# Computed interface changes in a nanobody against a DUF7352 domain-containing protein

## The starting design and how it sat

The target was a DUF7352 domain-containing protein from Marinospirillum; the sequence used may be one domain of it. The binder was a nanobody of 115 residues, numbered sequentially along the chain shown. Structures and outcomes alike were computed from models and their interface scores; nothing was measured by experiment.

Target sequence: MKTVHKFRLECGGALNSLKLRKGFRLVHSEYLVTEKAVFVWIEVPLDLSLPEVQLKLRVFRTGEAIPRNFSYLSSAVDGFGPEAYHIYSLEAQDLVMGQVA

Starting binder sequence: QVQLQESGGGLVQAGGSLRLSCAVSGIIDSINAMYWYRQAPGKQRELVAIILESGVTKYADSAKGRFTISRDNTKNTVYLQMDNLKPEDTAVYYCNAPLSSGQYWGQGTQVTVSS

The predicted pose of the binder on its target:
Amino acid sequence: MKTVHKFRLECGGALNSLKLRKGFRLVHSEYLVTEKAVFVWIEVPLDLSLPEVQLKLRVFRTGEAIPRNFSYLSSAVDGFGPEAYHIYSLEAQDLVMGQVA
Amino acid sequence: QVQLQESGGGLVQAGGSLRLSCAVSGIIDSINAMYWYRQAPGKQRELVAIILESGVTKYADSAKGRFTISRDNTKNTVYLQMDNLKPEDTAVYYCNAPLSSGQYWGQGTQVTVSS
């Protein structure tokens, strides 16, 4: 059994930390005009035997400099304007490559 | 934003029962699930139970059949009923929601189960 959680992300350089059960999957991102905020929808397992991990996300606008230790996940386009918001994860070396930083 | 206050902990003998409460205040229309965690001394915080907005519940194996999570939306309160308590249930219990960074972790409520 699974569920989908919705998370509001803070923009403007904030590092958003999500506590997610292992086996999660980003399924959608969107800028919601009525909320004036970027949201992500993340599928998570309901099997409580699975451990939790931290996913650290930062939102960048088109043209912002992106530090090398961030990896692209998704973009959310403002449906009423030309703005786009790009969601990057802080690299989790133990989750992706196992490389020591 | 969202504030969570745990209560109802205490000292209880093995086999006893406790009911923990989590009072929720602030901007609660952004919360679609509530979680109970516990942390024993020297251990990492672990998830014990989940209740979804739909009313669906799930439990860790260690809690199944003994613990019941419930909510009262009219009081913005989530409960954890703990029955047949064992010494290994001794921990600080926290409620939380799956929110982005900056989510509040309160002081928790201490549960001590003596043999």

The modelled site combined target strands carrying T3, H5, K6, F7, R8, K19, R21, F39 and E52 with loops carrying M1, L46 and L48. It therefore offered a basic stretch (K6, R8, K19), a few greasy side chains and one acid, E52.

In the starting design, binder CDR1 residues N32 and Y35 each hydrogen-bonded to target H5. Framework residue Y37 hydrogen-bonded to target E52 and lay against it, while R45 sat close to target K19, which has the same charge. Binder L47 and I50 rested on target L48, L52 covered T3 and L46, and K58 lay along M1 and L46. In CDR3, P98 contacted target H5 and F7, and the side chain of S100 hydrogen-bonded to the backbone of target R8.

## Round 1: P98L and S100E

Two CDR3 changes were made together. P98 was in contact with target H5 and F7, and S100 held the backbone of target R8 through its side chain.

Modeling suggested that, upon P98L and S100E, the binder plainly gained affinity for the target. The pair became the current lead.

L98 kept the contacts with H5 and F7. E100 lay against target K6, formed a salt bridge with it, and made a backbone-to-backbone hydrogen bond with R8. The N32 side chain now hydrogen-bonded to the backbone of K6, while the Y35 bond to H5 and the K58 contact with M1 were lost. The new opposite-charge pairing probably helped, though the two changes were not separated.

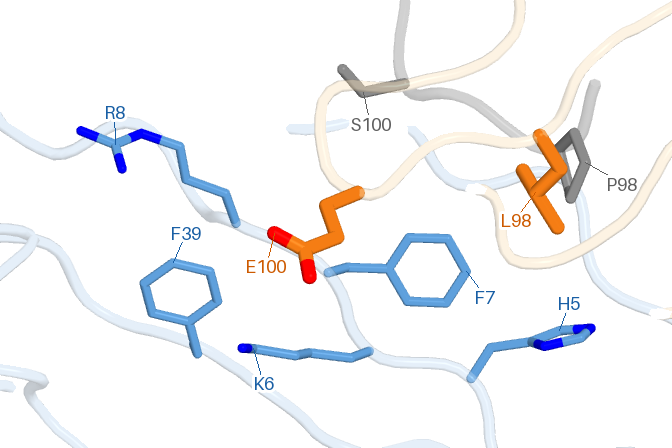
P98L and S100E with target residues H5, K6, F7, R8 and F39; old side chains are gray, new ones orange and the target's residues blue. Here and below, any dashes link polar atoms that lie close in one sampled model; the text follows the consensus of the predictions, so the two can differ.

## Round 2: N32H and L99E

This round altered CDR1 and CDR3 at once. In the current lead, N32 contacted target H5 and hydrogen-bonded to the backbone of K6, whereas L99 made only slight contact with target F7.

Introducing N32H and L99E into the binder was predicted to decrease its affinity for the target by a large margin. The current lead was kept.

The model did not settle on a reliable placement, so no new contacts can be described. A charged side chain beside the aromatic F7 may have been unfavourable, but the histidine could equally have been at fault.

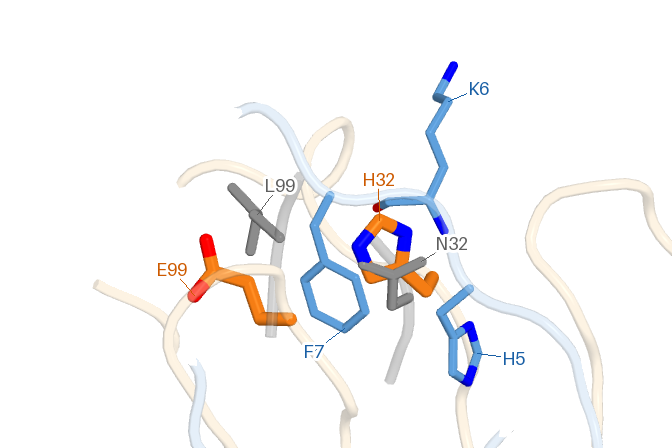
N32H and L99E with target residues H5, K6 and F7.

## Round 3: Y59K and L99P

Both residues started at the edge of the interface: Y59, in CDR2, grazed target L48, and L99, in CDR3, grazed target F7.

Under the Y59K and L99P variant, interaction with the target was predicted to be strongly disfavoured. The current lead was unchanged.

Again the binder could not be placed with confidence. Lysine gives up an aromatic ring near a greasy leucine, and proline stiffens the loop backbone; either could have contributed, and the pair does not show which mattered.

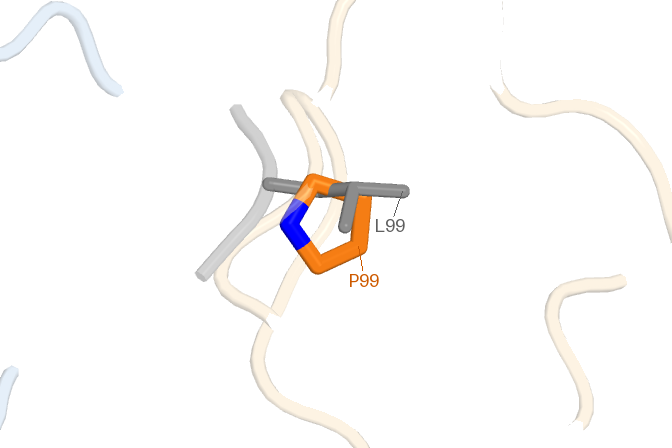
L99P, with the variant laid onto the earlier design's pose; no target residue is close enough to be drawn.

## Round 4: E100M

This single change replaced the CDR3 acid that lay against target K6, formed a salt bridge with it and shared a backbone-to-backbone hydrogen bond with R8.

The interaction made by the E100M variant was predicted to lose strength against the current lead, which was therefore retained.

The binder shifted on the target. M100 now lay against target F7 and L18, with its backbone bonded to that of K19. N32 moved from H5 to F7, Y35 regained a hydrogen bond to H5, and Y37 touched L48 but lost its bond to E52; L47 also left L48. Methionine found greasy neighbours, but it carries no charge to pair with K6, which probably made it the poorer choice.

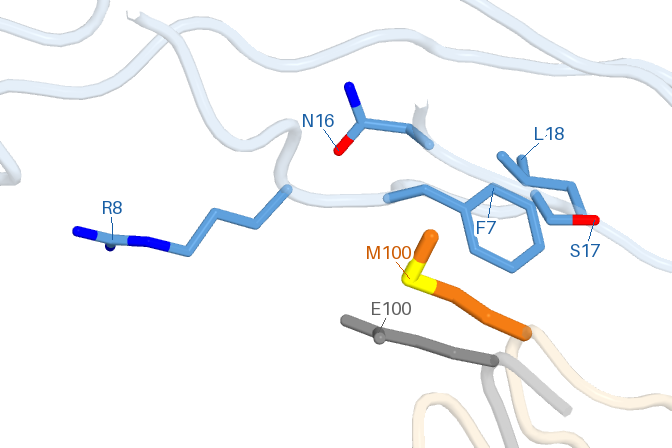
E100M with target residues F7, R8, N16, S17 and L18, the old binder laid onto the new pose.

## Round 5: Y35F and L52M

Y35, in CDR1, made light contact with target H5 and R21. L52, in CDR2, covered target T3 and L46.

Computed for Y35F and L52M together: much weaker binding to the target. The current lead stood.

No dependable arrangement emerged. Phenylalanine keeps the ring of tyrosine but lacks its hydroxyl, while methionine is longer and more flexible than leucine. Either difference might matter, and the round could not tell them apart.

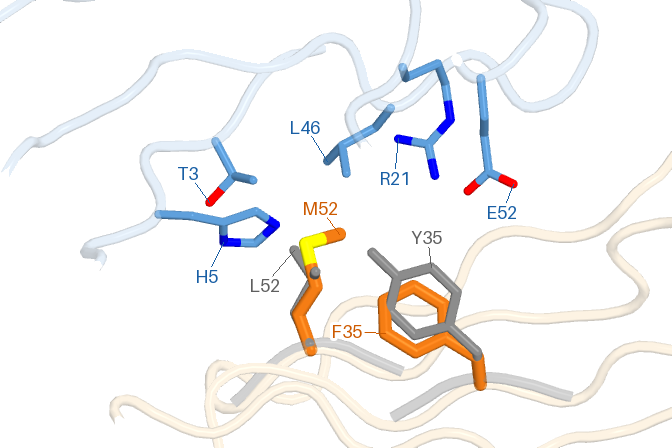
Y35F and L52M with target residues T3, H5, R21, L46 and E52, the variant laid onto the earlier design's pose.

## Round 6: N32K

Here N32 was changed alone. It contacted target H5, and its side chain hydrogen-bonded to the backbone of K6.

Modeling suggested that, upon N32K, the binder lost a great deal of affinity for the target. Asparagine stayed in the current lead.

The model offered no trustworthy interface for K32. A likely reason is that lysine brings a positive charge close to target K6, which carries the same charge.

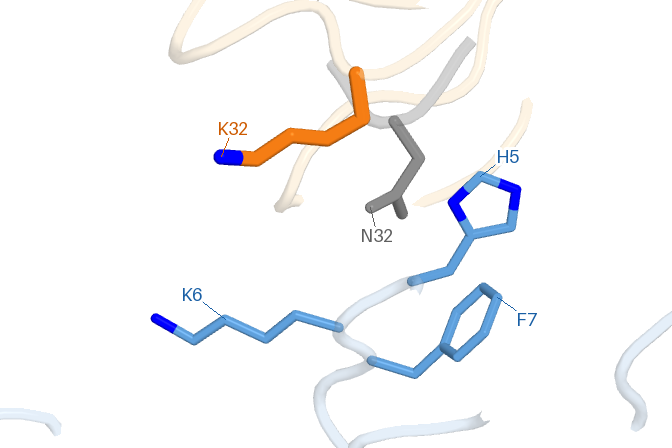
N32K with target residues H5, K6 and F7, the variant laid onto the earlier design's pose.

## Round 7: L99I

L99 was tested alone with a side chain of the same composition but a different branching pattern. The original leucine had only a light brush with target F7.

Introducing L99I into the binder was predicted to decrease its affinity for the target. L99 was retained in the current lead.

I99 made the same slight contact with F7, so the listed contacts do not explain the loss.

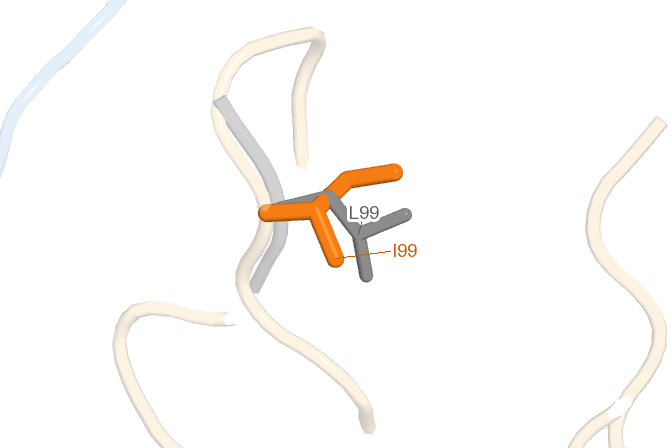
L99I in close-up; no target residue is close enough to be drawn.

## Round 8: L52P and Y59F

Two CDR2 residues were changed. L52 covered target T3 and L46, and Y59 lay at the margin near target L48.

Under the L52P and Y59F variant, interaction with the target was predicted to be strongly disfavoured. The current lead carried on.

The modelled complex was too uncertain to read contacts from. Proline is smaller than leucine and restricts the backbone, which may have disturbed the cover over T3 and L46, but Y59F was present too and cannot be excluded.

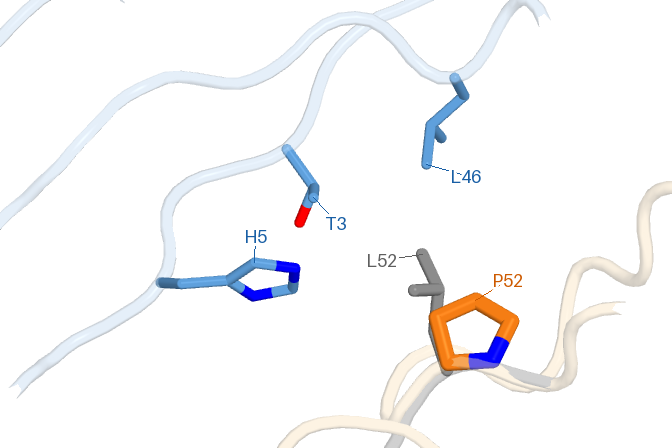
L52P with target residues T3, H5 and L46, the variant laid onto the earlier design's pose.

## Round 9: E53G

E53, in CDR2, had no lasting contact with the target. The change removed its whole side chain, and its negative charge with it.

The interaction made by the E53G variant was predicted to gain considerable strength over the current lead. It became the new current lead, carrying L98 and E100 along with G53.

G53 itself still made no lasting contact. Elsewhere, binder Q103 came to lie against target K19. That one addition hardly accounts for so large a predicted gain, whose cause remains open.

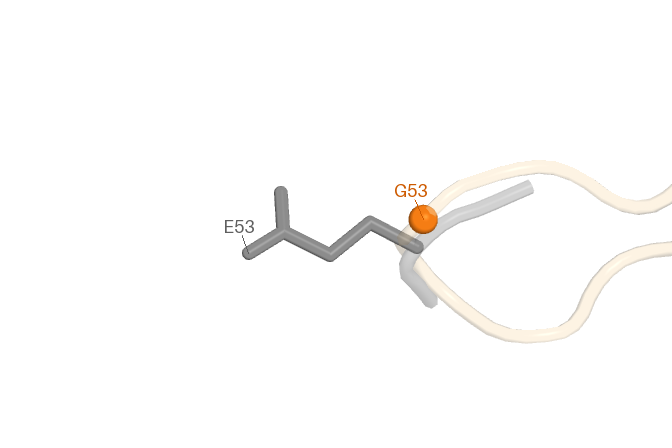
E53G in close-up; no target residue is close enough to be drawn.

## Round 10: E100A

The CDR3 acid was tested again, this time in the G53 background. E100 still lay against target K6 in a salt bridge and shared a backbone-to-backbone hydrogen bond with R8.

Computed for E100A: much weaker binding to the target. E100 remained in the current lead.

The variant gave no interface that could be relied on. Alanine has neither the charge nor the length to pair with K6, which probably explains the loss.

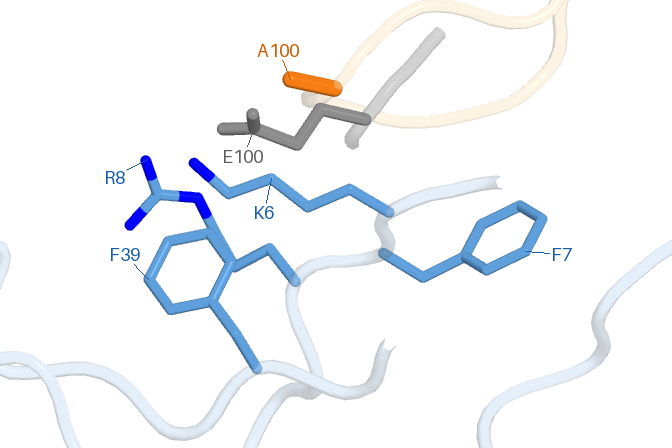
E100A with target residues K6, F7, R8 and F39, the variant laid onto the earlier design's pose.

## Round 11: A33K

A33, a small CDR1 residue, made faint contact with target H5. The change put a long, charged side chain in its place.

Modeling suggested that, upon A33K, the binder lost much of its affinity for the target. The current lead kept alanine.

The position of K33 could not be resolved with confidence. Lysine's bulk was probably hard to accommodate where alanine had fitted.

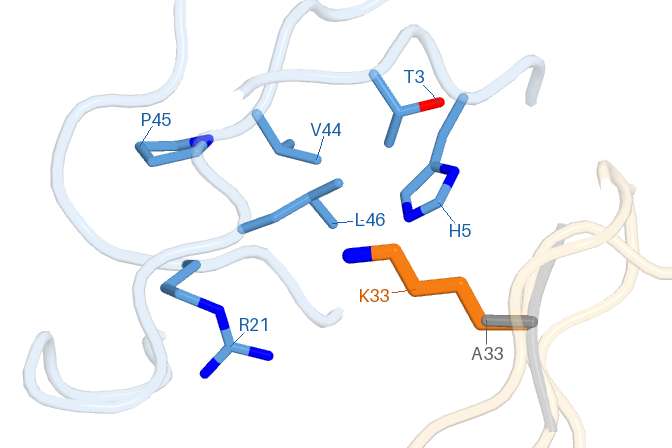
A33K with target residues T3, H5, R21, V44, P45 and L46, the variant laid onto the earlier design's pose.

## Round 12: Y35L

In the current lead, Y35 lay against target K19. This change tested the position without a companion.

Introducing Y35L into the binder was predicted to decrease its affinity for the target sharply. Tyrosine was kept.

No stable picture of L35 at the interface was obtained. Leucine is greasy but has neither tyrosine's aromatic ring nor its hydroxyl, and so was probably a poorer partner for K19.

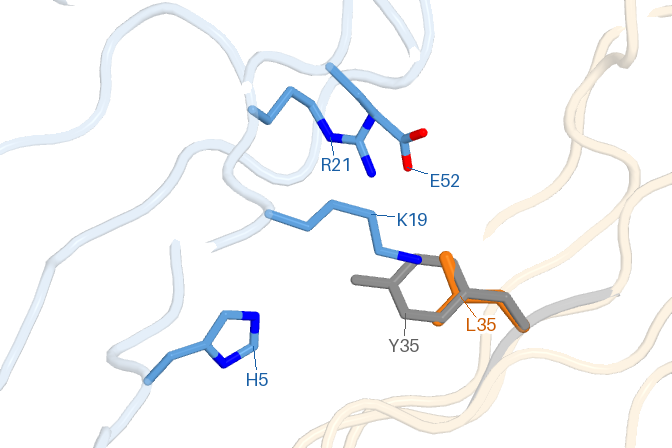
Y35L with target residues H5, K19, R21 and E52, the variant laid onto the earlier design's pose.

## Round 13: Y35K

The same tyrosine, still resting on target K19, was next exchanged for lysine.

Under the Y35K variant, interaction with the target was predicted to be strongly disfavoured. The current lead did not change.

The model again left the binding arrangement unresolved. Lysine at this position would face K19 with a like charge, a probable source of repulsion.

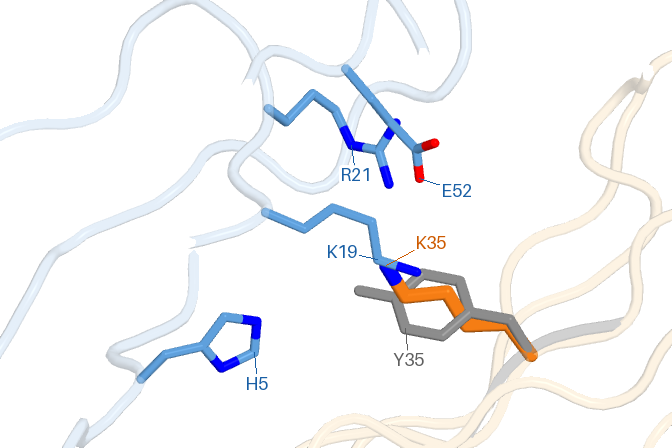
Y35K with target residues H5, K19, R21 and E52, the variant laid onto the earlier design's pose.

## Round 14: N32R and L52I

N32 still contacted target H5 and hydrogen-bonded to the backbone of K6, and L52 still covered T3 and L46. Both were changed together.

The interaction made by the N32R and L52I variant was predicted to lose much strength against the current lead, which was retained.

Neither new side chain could be placed reliably. Arginine, like lysine, adds positive charge near K6, a plausible handicap; the share due to isoleucine is unknown.

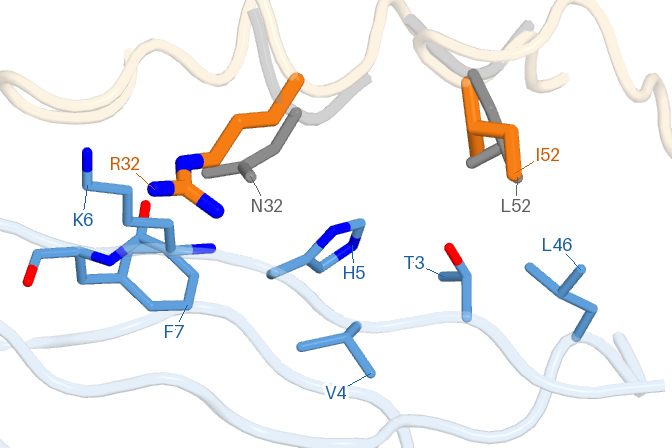
N32R and L52I with target residues T3, V4, H5, K6, F7 and L46, the variant laid onto the earlier design's pose.

## Round 15: N96S

N96, at the start of CDR3, hydrogen-bonded to target K19. Serine is also polar, but shorter.

Computed for N96S: much weaker binding to the target. Asparagine stayed in the current lead.

The contacts of S96 could not be assigned with any confidence. The shorter side chain may not have reached K19.

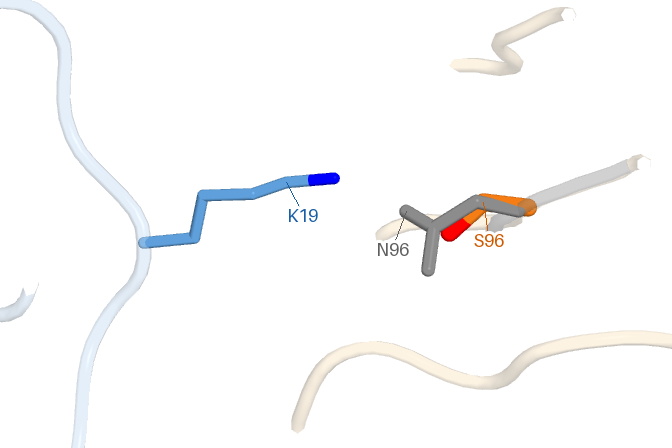
N96S with target residue K19, the variant laid onto the earlier design's pose.

## Round 16: Q103D

Q103, in CDR3, both hydrogen-bonded to target K19 and lay against it. The change exchanged a neutral side chain for a shorter, negatively charged one.

Modeling suggested that, upon Q103D, the binder plainly gained affinity for the target. The variant became the current lead.

D103 stayed against K19 and formed a salt bridge with it in place of the hydrogen bond. Opposite charge probably suited this lysine better than a neutral amide.

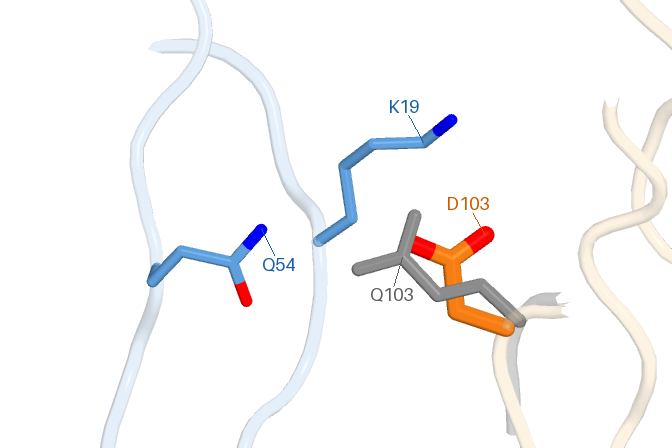
Q103D with target residues K19 and Q54.

## The final design

The Q103D variant was the overall best, and its predicted binding was far stronger than that of the starting design. It differed from the start by E53G, P98L, S100E and Q103D, and its interface was modelled with confidence.

Final binder sequence: QVQLQESGGGLVQAGGSLRLSCAVSGIIDSINAMYWYRQAPGKQRELVAIILGSGVTKYADSAKGRFTISRDNTKNTVYLQMDNLKPEDTAVYYCNALLESGDYWGQGTQVTVSS

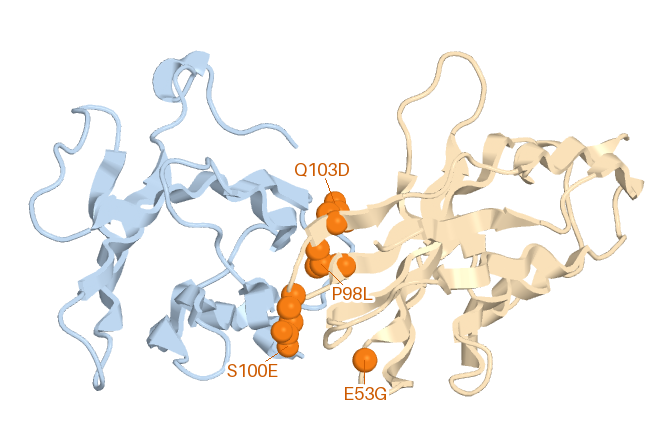
The whole final complex, with the target pale blue, the binder pale orange and the side chains that differ from the start shown as orange spheres.

## What this target wants from a binder

The predictions favored acids in CDR3 facing the target's basic stretch. At position 100, glutamate paired with target K6 and outperformed both methionine and alanine; at 103, aspartate paired with K19 and outperformed glutamine. L98 kept contact with F7, but it arrived together with E100, so its own value is unproven.

The predictions also favored keeping N32, Y35 and N96. N32 reached H5 and the backbone of K6; lysine alone was much worse there, and histidine and arginine failed only in company. Y35 lay against K19, and leucine and lysine each fared far worse, while phenylalanine was tried only with L52M. N96 bonded to K19, and serine did not replace it. At A33, the one substitution tried, lysine, suggested that a small residue is safer.

Greasy side chains suited the edge formed by T3, L46 and L48, where L52, L47 and I50 sat. Methionine, proline and isoleucine at 52 all came with second changes, so the preference for leucine is likely rather than shown; L47 and I50 were never varied, nor was Y37, which held E52 and K19. L99 was better than isoleucine for reasons the contacts do not reveal, and Y59 was changed only in pairs.

The clearest thing to avoid was added positive charge near K6 and K19. E53G adds a caution: a residue without lasting target contact can still matter greatly to the prediction, even when the model does not show why.